Substitutions in a nanobody against an AraC/XylS-type helix-turn-helix protein

The starting design was a nanobody (VHH) directed at an HTH araC/xylS-type domain-containing protein from Spirochaetota. All structures and binding outcomes here came from computational prediction, not measurement. Numbering is sequential along each chain.

Target sequence, possibly one domain of the protein: MIVTSPIPYLCLVRLKKACSLLIQTSFPVTQISQLCGFNDSNFFCKLFRRKYSESPLRYRRKMVKQQSLKT

Starting design: QVQLVESGGGLVQAGGSLRLSCAASGFSVSRYDSHWYRQAPGKEREWVAAILRRTGTTHYADSVKGRFTISRDNAKNTVYLQMNSLKPEDTAVYYCNVATLDSDGRLLQYWGQGTQVTVSS

Here is the predicted structure of the unmutated complex.
């Protein structure tokens, strides 16, 4: 492979689960990565940033703040 | 005054059972995700189980799935960990933790002081 590969489908499924856990729970990012099947939380954070253009913590704070304003 | 007090630890033979309790005061456990963590001598503290505040959904570490059950009794303001089929590697100090997110998405949490569980072979 001479170009960056797309994110594998299994990893995309895992990242979607991570988004739900980030919003619906108070789990630390390291626990969310483990629950989603990532062996390395640093790799999880890098992949999350690649997909969503921000860290898991920034994503969580943004989404929780948005939910709080709608109520 | 917010406080979490764990109890129910002790010495037990391998294959045995214990039930840990975490009694909360100064707040309602139903407003927090509740967790159990453990720390064995010389090891990093590890997460064991959680029960979510909104749904009551439970999650478990792979090492305890099928053997441990977390539950919550809102009327008694208490969280439980039923530990069955105990193994020597379950020996640790067990900590109760409650956590929630504030309106800015920041973590707010409280810890108990821990209760010792020792499983002899």
């Amino acid at each position: 492979m001479i170009v960056t590969s797309p994110i594998p489908y299994l990893c995309l499924v895992r990242l979607k689960k991570a988004c739900s856990l980030l919003i619906q729970t108070s789990f630390p990012v390291t626990q969310i990565s483990q629950l989603c099947g990532f062996n390395d939380s640093n790799f999880f954070c890098k992949l999350f940033r690649r997909k969503y253009s921000e860290s898991p913590l920034r994503y969580r704070r943004k989404m929780v703040k948005q939910q709080s304003l709608k109520t | 005054q917010v406080q979490l007090v764990e109890s129910g630890g002790g010495l037990v033979q391998a294959g045995g059972s214990l039930r840990l309790s975490c009694a909360a005061s100064g707040f309602s456990v139903s407003r927090y995700d509740s967790h159990w963590y453990r720390q064995a001598p010389g090891k990093e503290r590890e997460w064991v189980a959680a029960i979510l505040r909104r749904t009551g959904t439970t999650h478990y570490a792979d090492s305890v799935k099928g053997r441990f059950t977390i539950s919550r009794d809102n009327a008694k303001n208490t969280v439980y960990l039923q530990m069955n089929s105990l193994k020597p590697e379950d020996t640790a100090v067990y900590y109760c933790n409650v956590a929630t997110l504030d309106s800015d998405g920041r973590l707010l949490q409280y810890w108990g002081q821990g209760t010792q569980v020792t499983v002899s072979s």

The nanobody sat over the target's T25–P28 loop and neighboring helices. D33 in CDR1 hydrogen-bonded to target S26, as did the backbone of A99 in CDR3. Binder H35, A50, L52 and H59 gathered around target F27, while framework W47 lay against target Q31 and L35. CDR3 also reached the target helix carrying R60, R61 and K65. Every substitution below was made in the binder, on the best design so far, called the running best.

1. R106Y replaced a CDR3 arginine that rested against target R61, bringing like charges together. The predicted verdict on binding was no effect. Tyrosine kept the contact without the positive charge, which suggests that the repulsion had cost little. The starting design remained the running best.

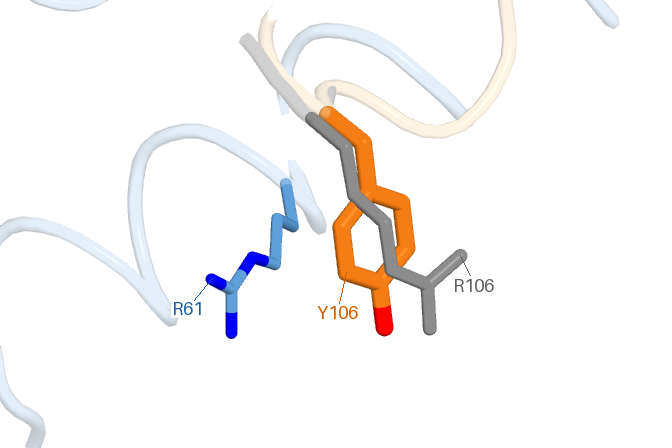
R106Y beside target R61, with the old side chain in gray, the new one in orange and target residues in blue. Dashes in these pictures mark polar contacts in a single prediction; only those that persist from model to model count as bonds in the text.

2. S103L changed a CDR3 serine that only grazed target V64, K65 and S68. Its modelled effect on binding, judged against the running best, was neutral. Leucine grazed the same residues, apparently finding nowhere to bury its greasy side chain, and was not kept.

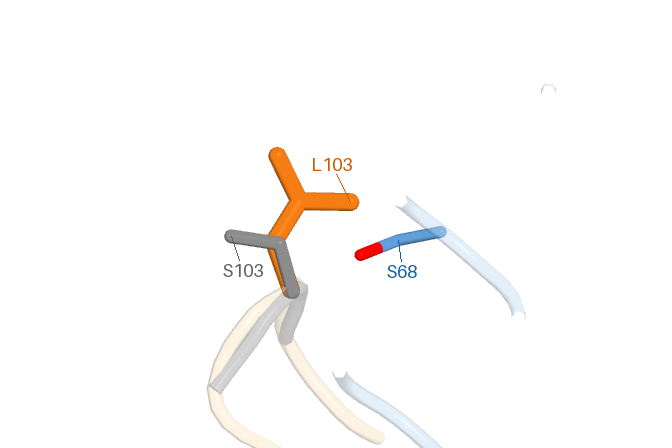
S103L with target S68.

3. L107R exchanged a CDR3 leucine that lay against target S26. Predicted affinity improved over the running best. Arginine hydrogen-bonded to the backbone of target S26 and settled against P28. Its long side chain, tipped with hydrogen-bond donors, probably suited the loop's exposed backbone in a way leucine could not. L107R was carried forward.

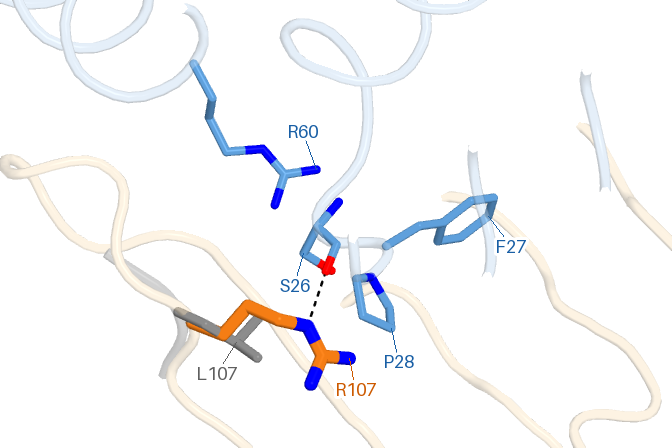
L107R with target S26, F27, P28 and R60.

4. D33G removed the CDR1 aspartate that hydrogen-bonded to target S26, including its backbone. The prediction for this pairing was unfavorable. Glycine made no steady contact, and binder R106 also lost its packing against target R61. The carboxylate had likely helped to anchor the loop, so D33 stayed.

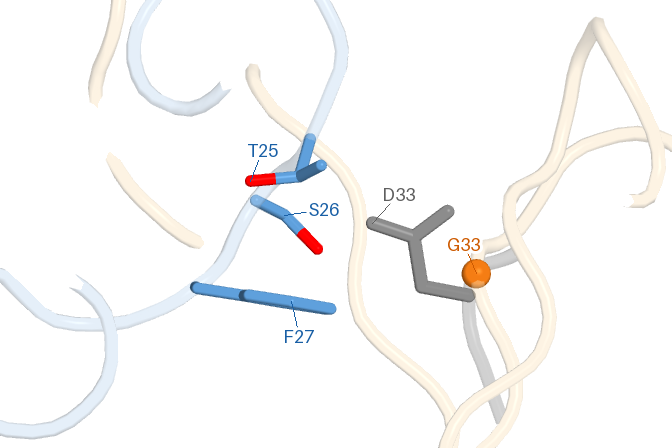
D33G with target T25, S26 and F27.

5. D104Q altered a CDR3 aspartate that leaned on target K65. The computed effect on binding was neutral. Glutamine held the same contact, although binder R106 no longer packed against target R61. A negative charge seemed unnecessary here, despite the nearby lysine. The running best was unchanged.

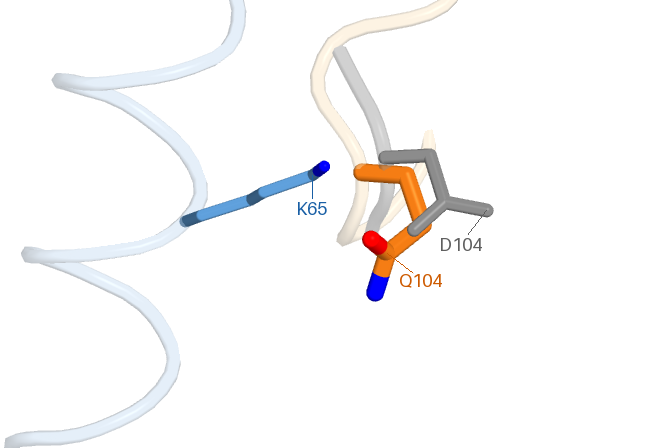
D104Q with target K65.

6. L52A shortened a CDR2 leucine that pressed on target T25 and F27. Affinity was predicted to improve over the running best. Alanine only brushed those residues, but binder D33 gained contact with target T25. Removing bulk may have let the loop sit closer to that aspartate, a reminder that a residue in contact is not necessarily helping. L52A joined L107R in the running best.

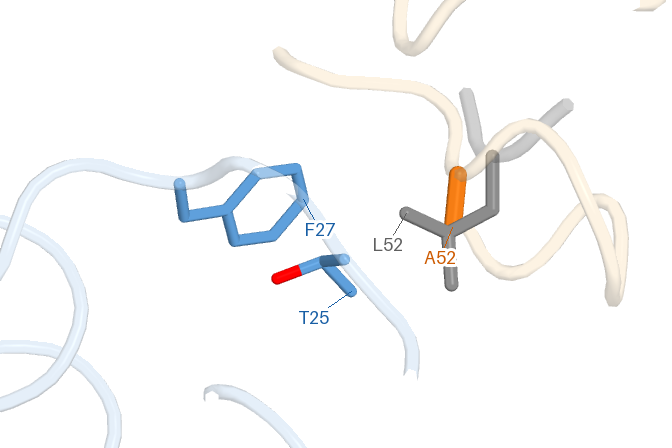
L52A with target T25 and F27.

7. T100G stripped the side chain from a CDR3 threonine that had only marginal contact with target S26. The modelled result was unfavorable. Glycine was just as marginal, but binder R107 lost its packing against target S26. The added flexibility may have loosened CDR3, and T100 was retained.

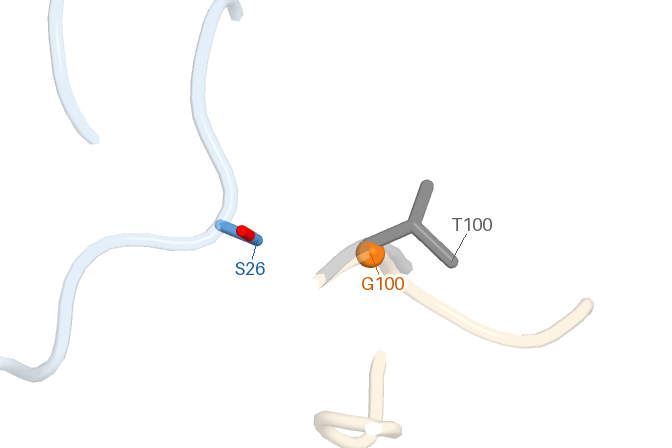
T100G with target S26.

8. D104Q was tried again, now with A52 present and the aspartate still against target K65. Judged against the running best, its predicted effect on binding was again neutral. Glutamine preserved the contact, supporting the view that either polar residue would serve. It was not adopted at this step.

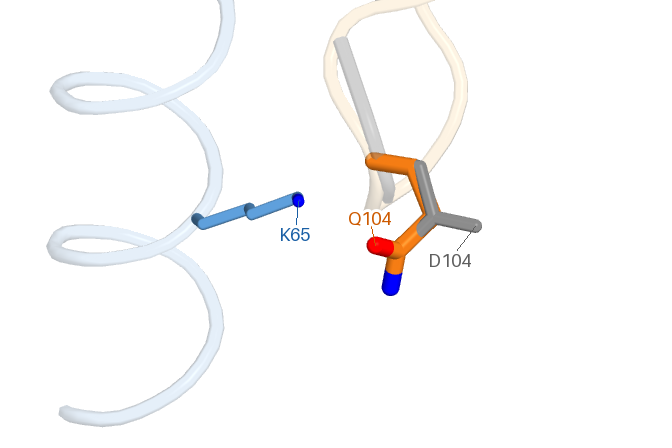
D104Q next to target K65.

9. A99L enlarged the CDR3 alanine whose backbone hydrogen-bonded to target S26. Computed affinity fell far below that of the running best. Leucine kept the bond and added packing against target S26 and P28, but binder R107 lost both its hydrogen bond and its packing there. The larger side chain appeared to take the space that arginine needed, so A99 stayed.

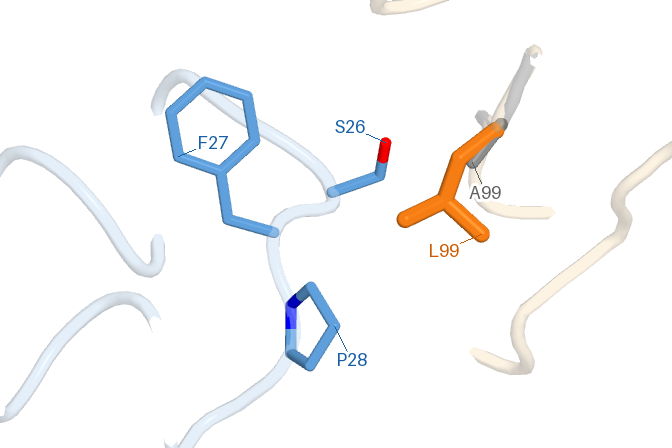
A99L with target S26, F27 and P28.

10. V29I, R53T, D104Q and R106Y were made together. V29 in CDR1 had no steady contact, R53 in CDR2 lay against target T25, D104 met target K65, and R106 was close to target R61. The combination was predicted to be favorable. I29 and T53 made no steady contact, while Q104 and Y106 rested on target K65 and R61. CDR2 engaged differently: R54 hydrogen-bonded to the backbone of target I23, T55 met target Q24, and A52 closed on target F27. Binder R107 lost its packing against target S26. A resettled CDR2 could explain the gain, but no single substitution could be credited. All four were carried forward.

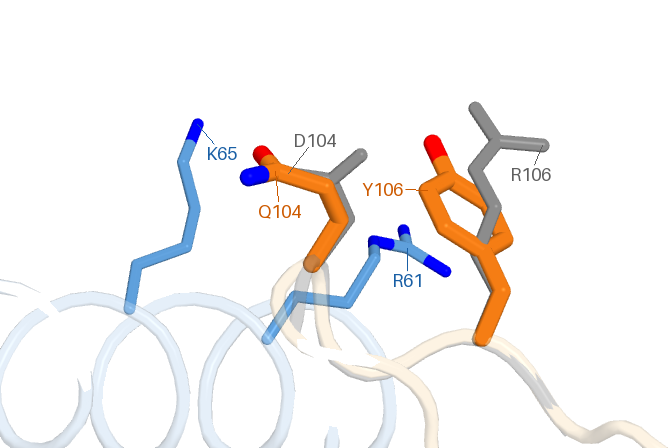
D104Q and R106Y with target R61 and K65.

11. H35N, R54L, A99V and D102L came as a set. H35 had lain against target F27, R54 had bonded to target I23 and touched Q24, A99 had bonded to target S26, and D102 had skimmed target V64. The modelled effect on binding was a large reduction. N35 only skimmed target F27 and Q31, and binder A52 lost its hold on F27. L54 kept only target Q24, V99 added packing against target S26, and L102 remained peripheral. Binder R107 also came near the like-charged target R60. Poorer cover of F27 and crowding at position 99 were plausible but unseparated causes, and the set was dropped.

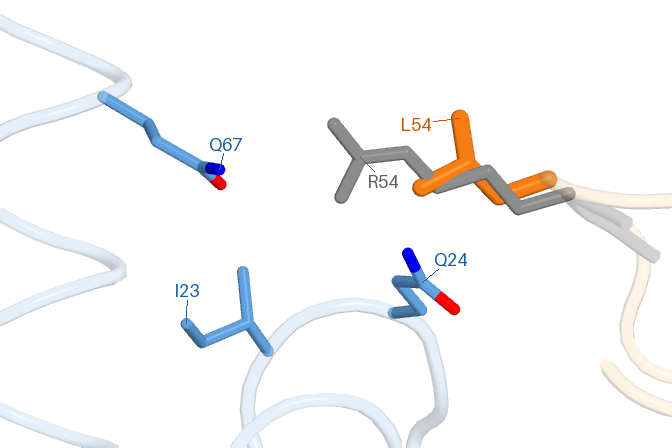
R54L with target I23, Q24 and Q67.

12. G105T added a side chain to a CDR3 glycine that lightly touched target R60, R61 and V64. Predicted affinity diminished versus the running best. Threonine packed against target R61 and V64, but binder Q104 lost target K65. Glycine may have allowed a close approach or a backbone turn that threonine hindered, and it was kept.

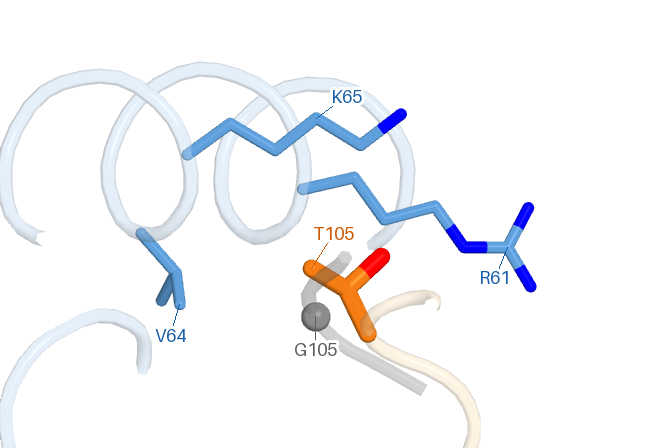
G105T with target R61, V64 and K65.

13. H59Q, T100N, L101W and G105Y were combined. H59 in CDR2 had rested on target F27 and L35, and L101 in CDR3 on target S26 and R60, while T100 and G105 had made only glancing contact. The prediction was strongly unfavorable. The model could not place this variant reliably, so its contacts offered no explanation. Large aromatic rings might have overfilled the space under CDR3, though none of the changes was isolated. The set was discarded.

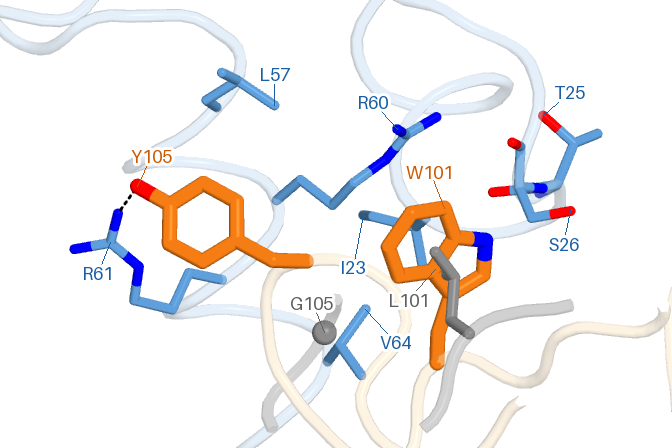
L101W and G105Y with target I23, T25, S26, L57, R60, R61 and V64.

14. L101T replaced the leucine lying against target S26 and R60. The expected effect on binding was a reduction relative to the running best. Threonine touched target V64 instead, and binder Q104 lost target K65. The shorter, more polar residue probably could not bridge the target's loop and helix, so L101 stayed.

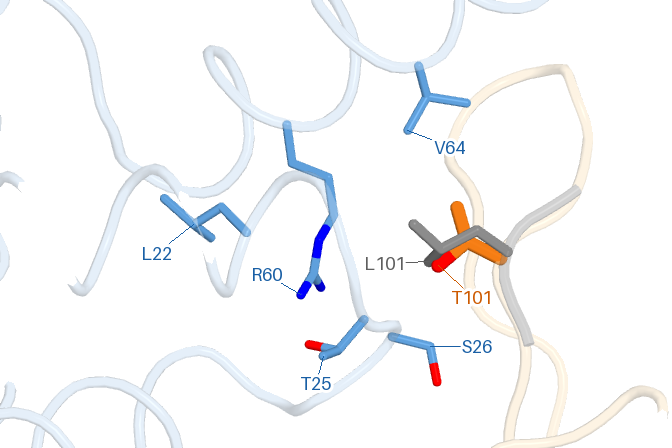
L101T with target L22, T25, S26, R60 and V64.

15. Y106F removed the hydroxyl from the tyrosine resting on target R61. Modelled affinity was retained at about the level of the running best. Phenylalanine made the same contact, implying that the hydroxyl contributed little. Y106 remained.

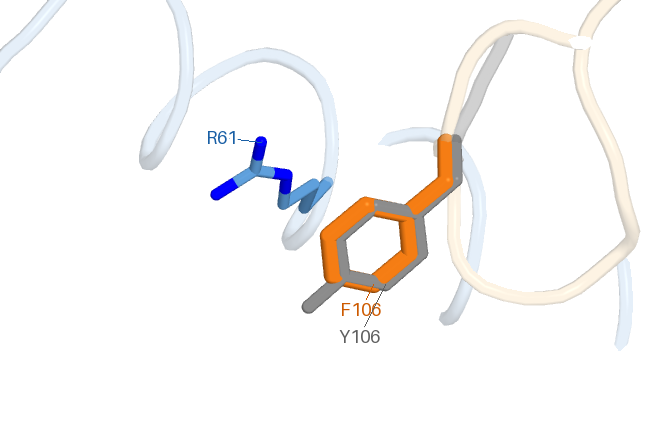
Y106F with target R61.

16. D33R, A99T, G105Q and Y106S were introduced together. D33 had bonded to target S26 and touched T25 and F27, A99 had bonded to target S26, G105 had grazed the helix around target R61, and Y106 had lain against that arginine. The computed result was strongly unfavorable. No trustworthy binding geometry emerged, leaving the cause open, although positions 33, 99 and 105 had each proved sensitive alone. None of these changes was kept.

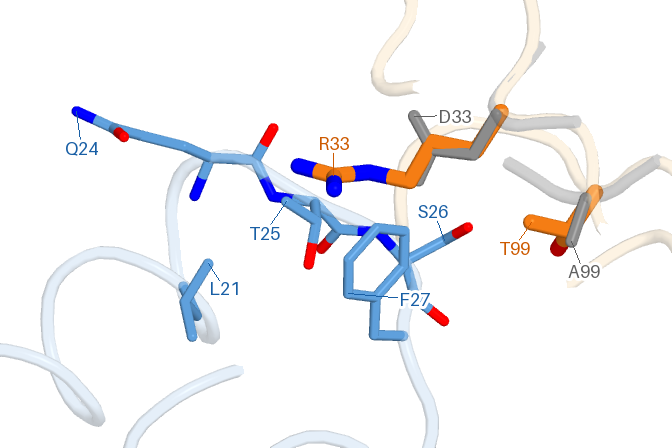
D33R and A99T, with the variant laid onto the earlier design's pose, beside target L21, Q24, T25, S26 and F27.

17. R107L restored the original leucine in place of the arginine that bonded to the backbone of target S26 and lay against P28. The predicted effect on binding was a reduction. Leucine only brushed target S26. This mirrored step 3 and strengthened the inference that arginine's reach and hydrogen bonding mattered. R107 stayed.

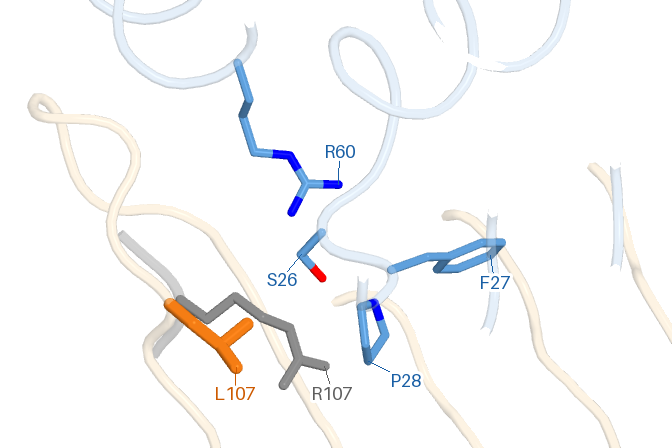
R107L with target S26, F27, P28 and R60.

18. R54L, this time alone, replaced the CDR2 arginine that bonded to the backbone of target I23 and touched Q24. Predicted affinity stayed about level with the running best. Leucine kept the contact with target Q24 but lost the hydrogen bond, which therefore seemed dispensable. R54L alone was thus unlikely to account for step 11. The running best was unchanged.

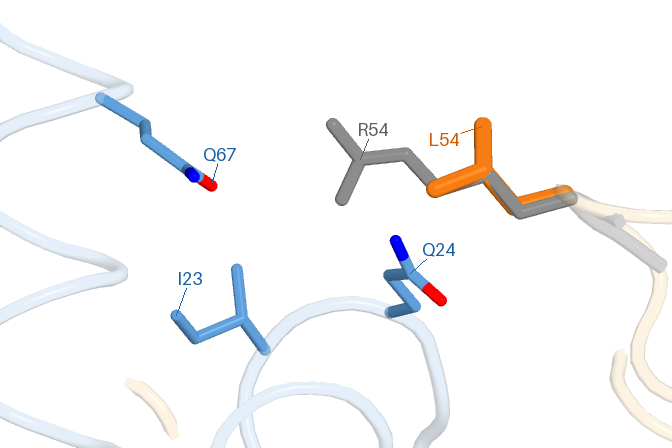
R54L beside target I23, Q24 and Q67.

The best design overall came from step 10 and carried V29I, L52A, R53T, D104Q, R106Y and L107R. It was predicted to bind far better than the start, with moderate confidence in the modelled interface.

Final design: QVQLVESGGGLVQAGGSLRLSCAASGFSISRYDSHWYRQAPGKEREWVAAIATRTGTTHYADSVKGRFTISRDNAKNTVYLQMNSLKPEDTAVYYCNVATLDSQGYRLQYWGQGTQVTVSS

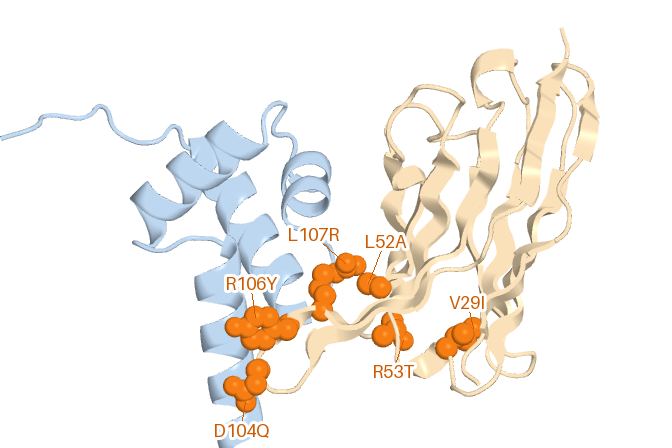
The whole final complex, with the target in pale blue, the binder in pale orange and side chains that differ from the start as orange spheres.

The predictions favored a binder that gripped the target's T25–P28 loop with well-placed polar groups and little excess bulk. Around target S26, they favored aspartate at binder position 33 and arginine at 107 for hydrogen bonding, a small alanine at 99, and leucine at 101 reaching to target R60. Around target F27, alanine was preferred to leucine at 52. Binder H35, A50 and H59 completed that surface, with W47 beside it, though none was tested alone.

The edges were more tolerant in the model, with binder position 54 accepting arginine or leucine, 103 serine or leucine, 104 aspartate or glutamine, and 106 arginine or an aromatic ring. The predictions argued against glycine at 33 or 100, a shorter polar residue at 101, and added bulk at 99 or 105, where new contacts came at the expense of those made by nearby residues.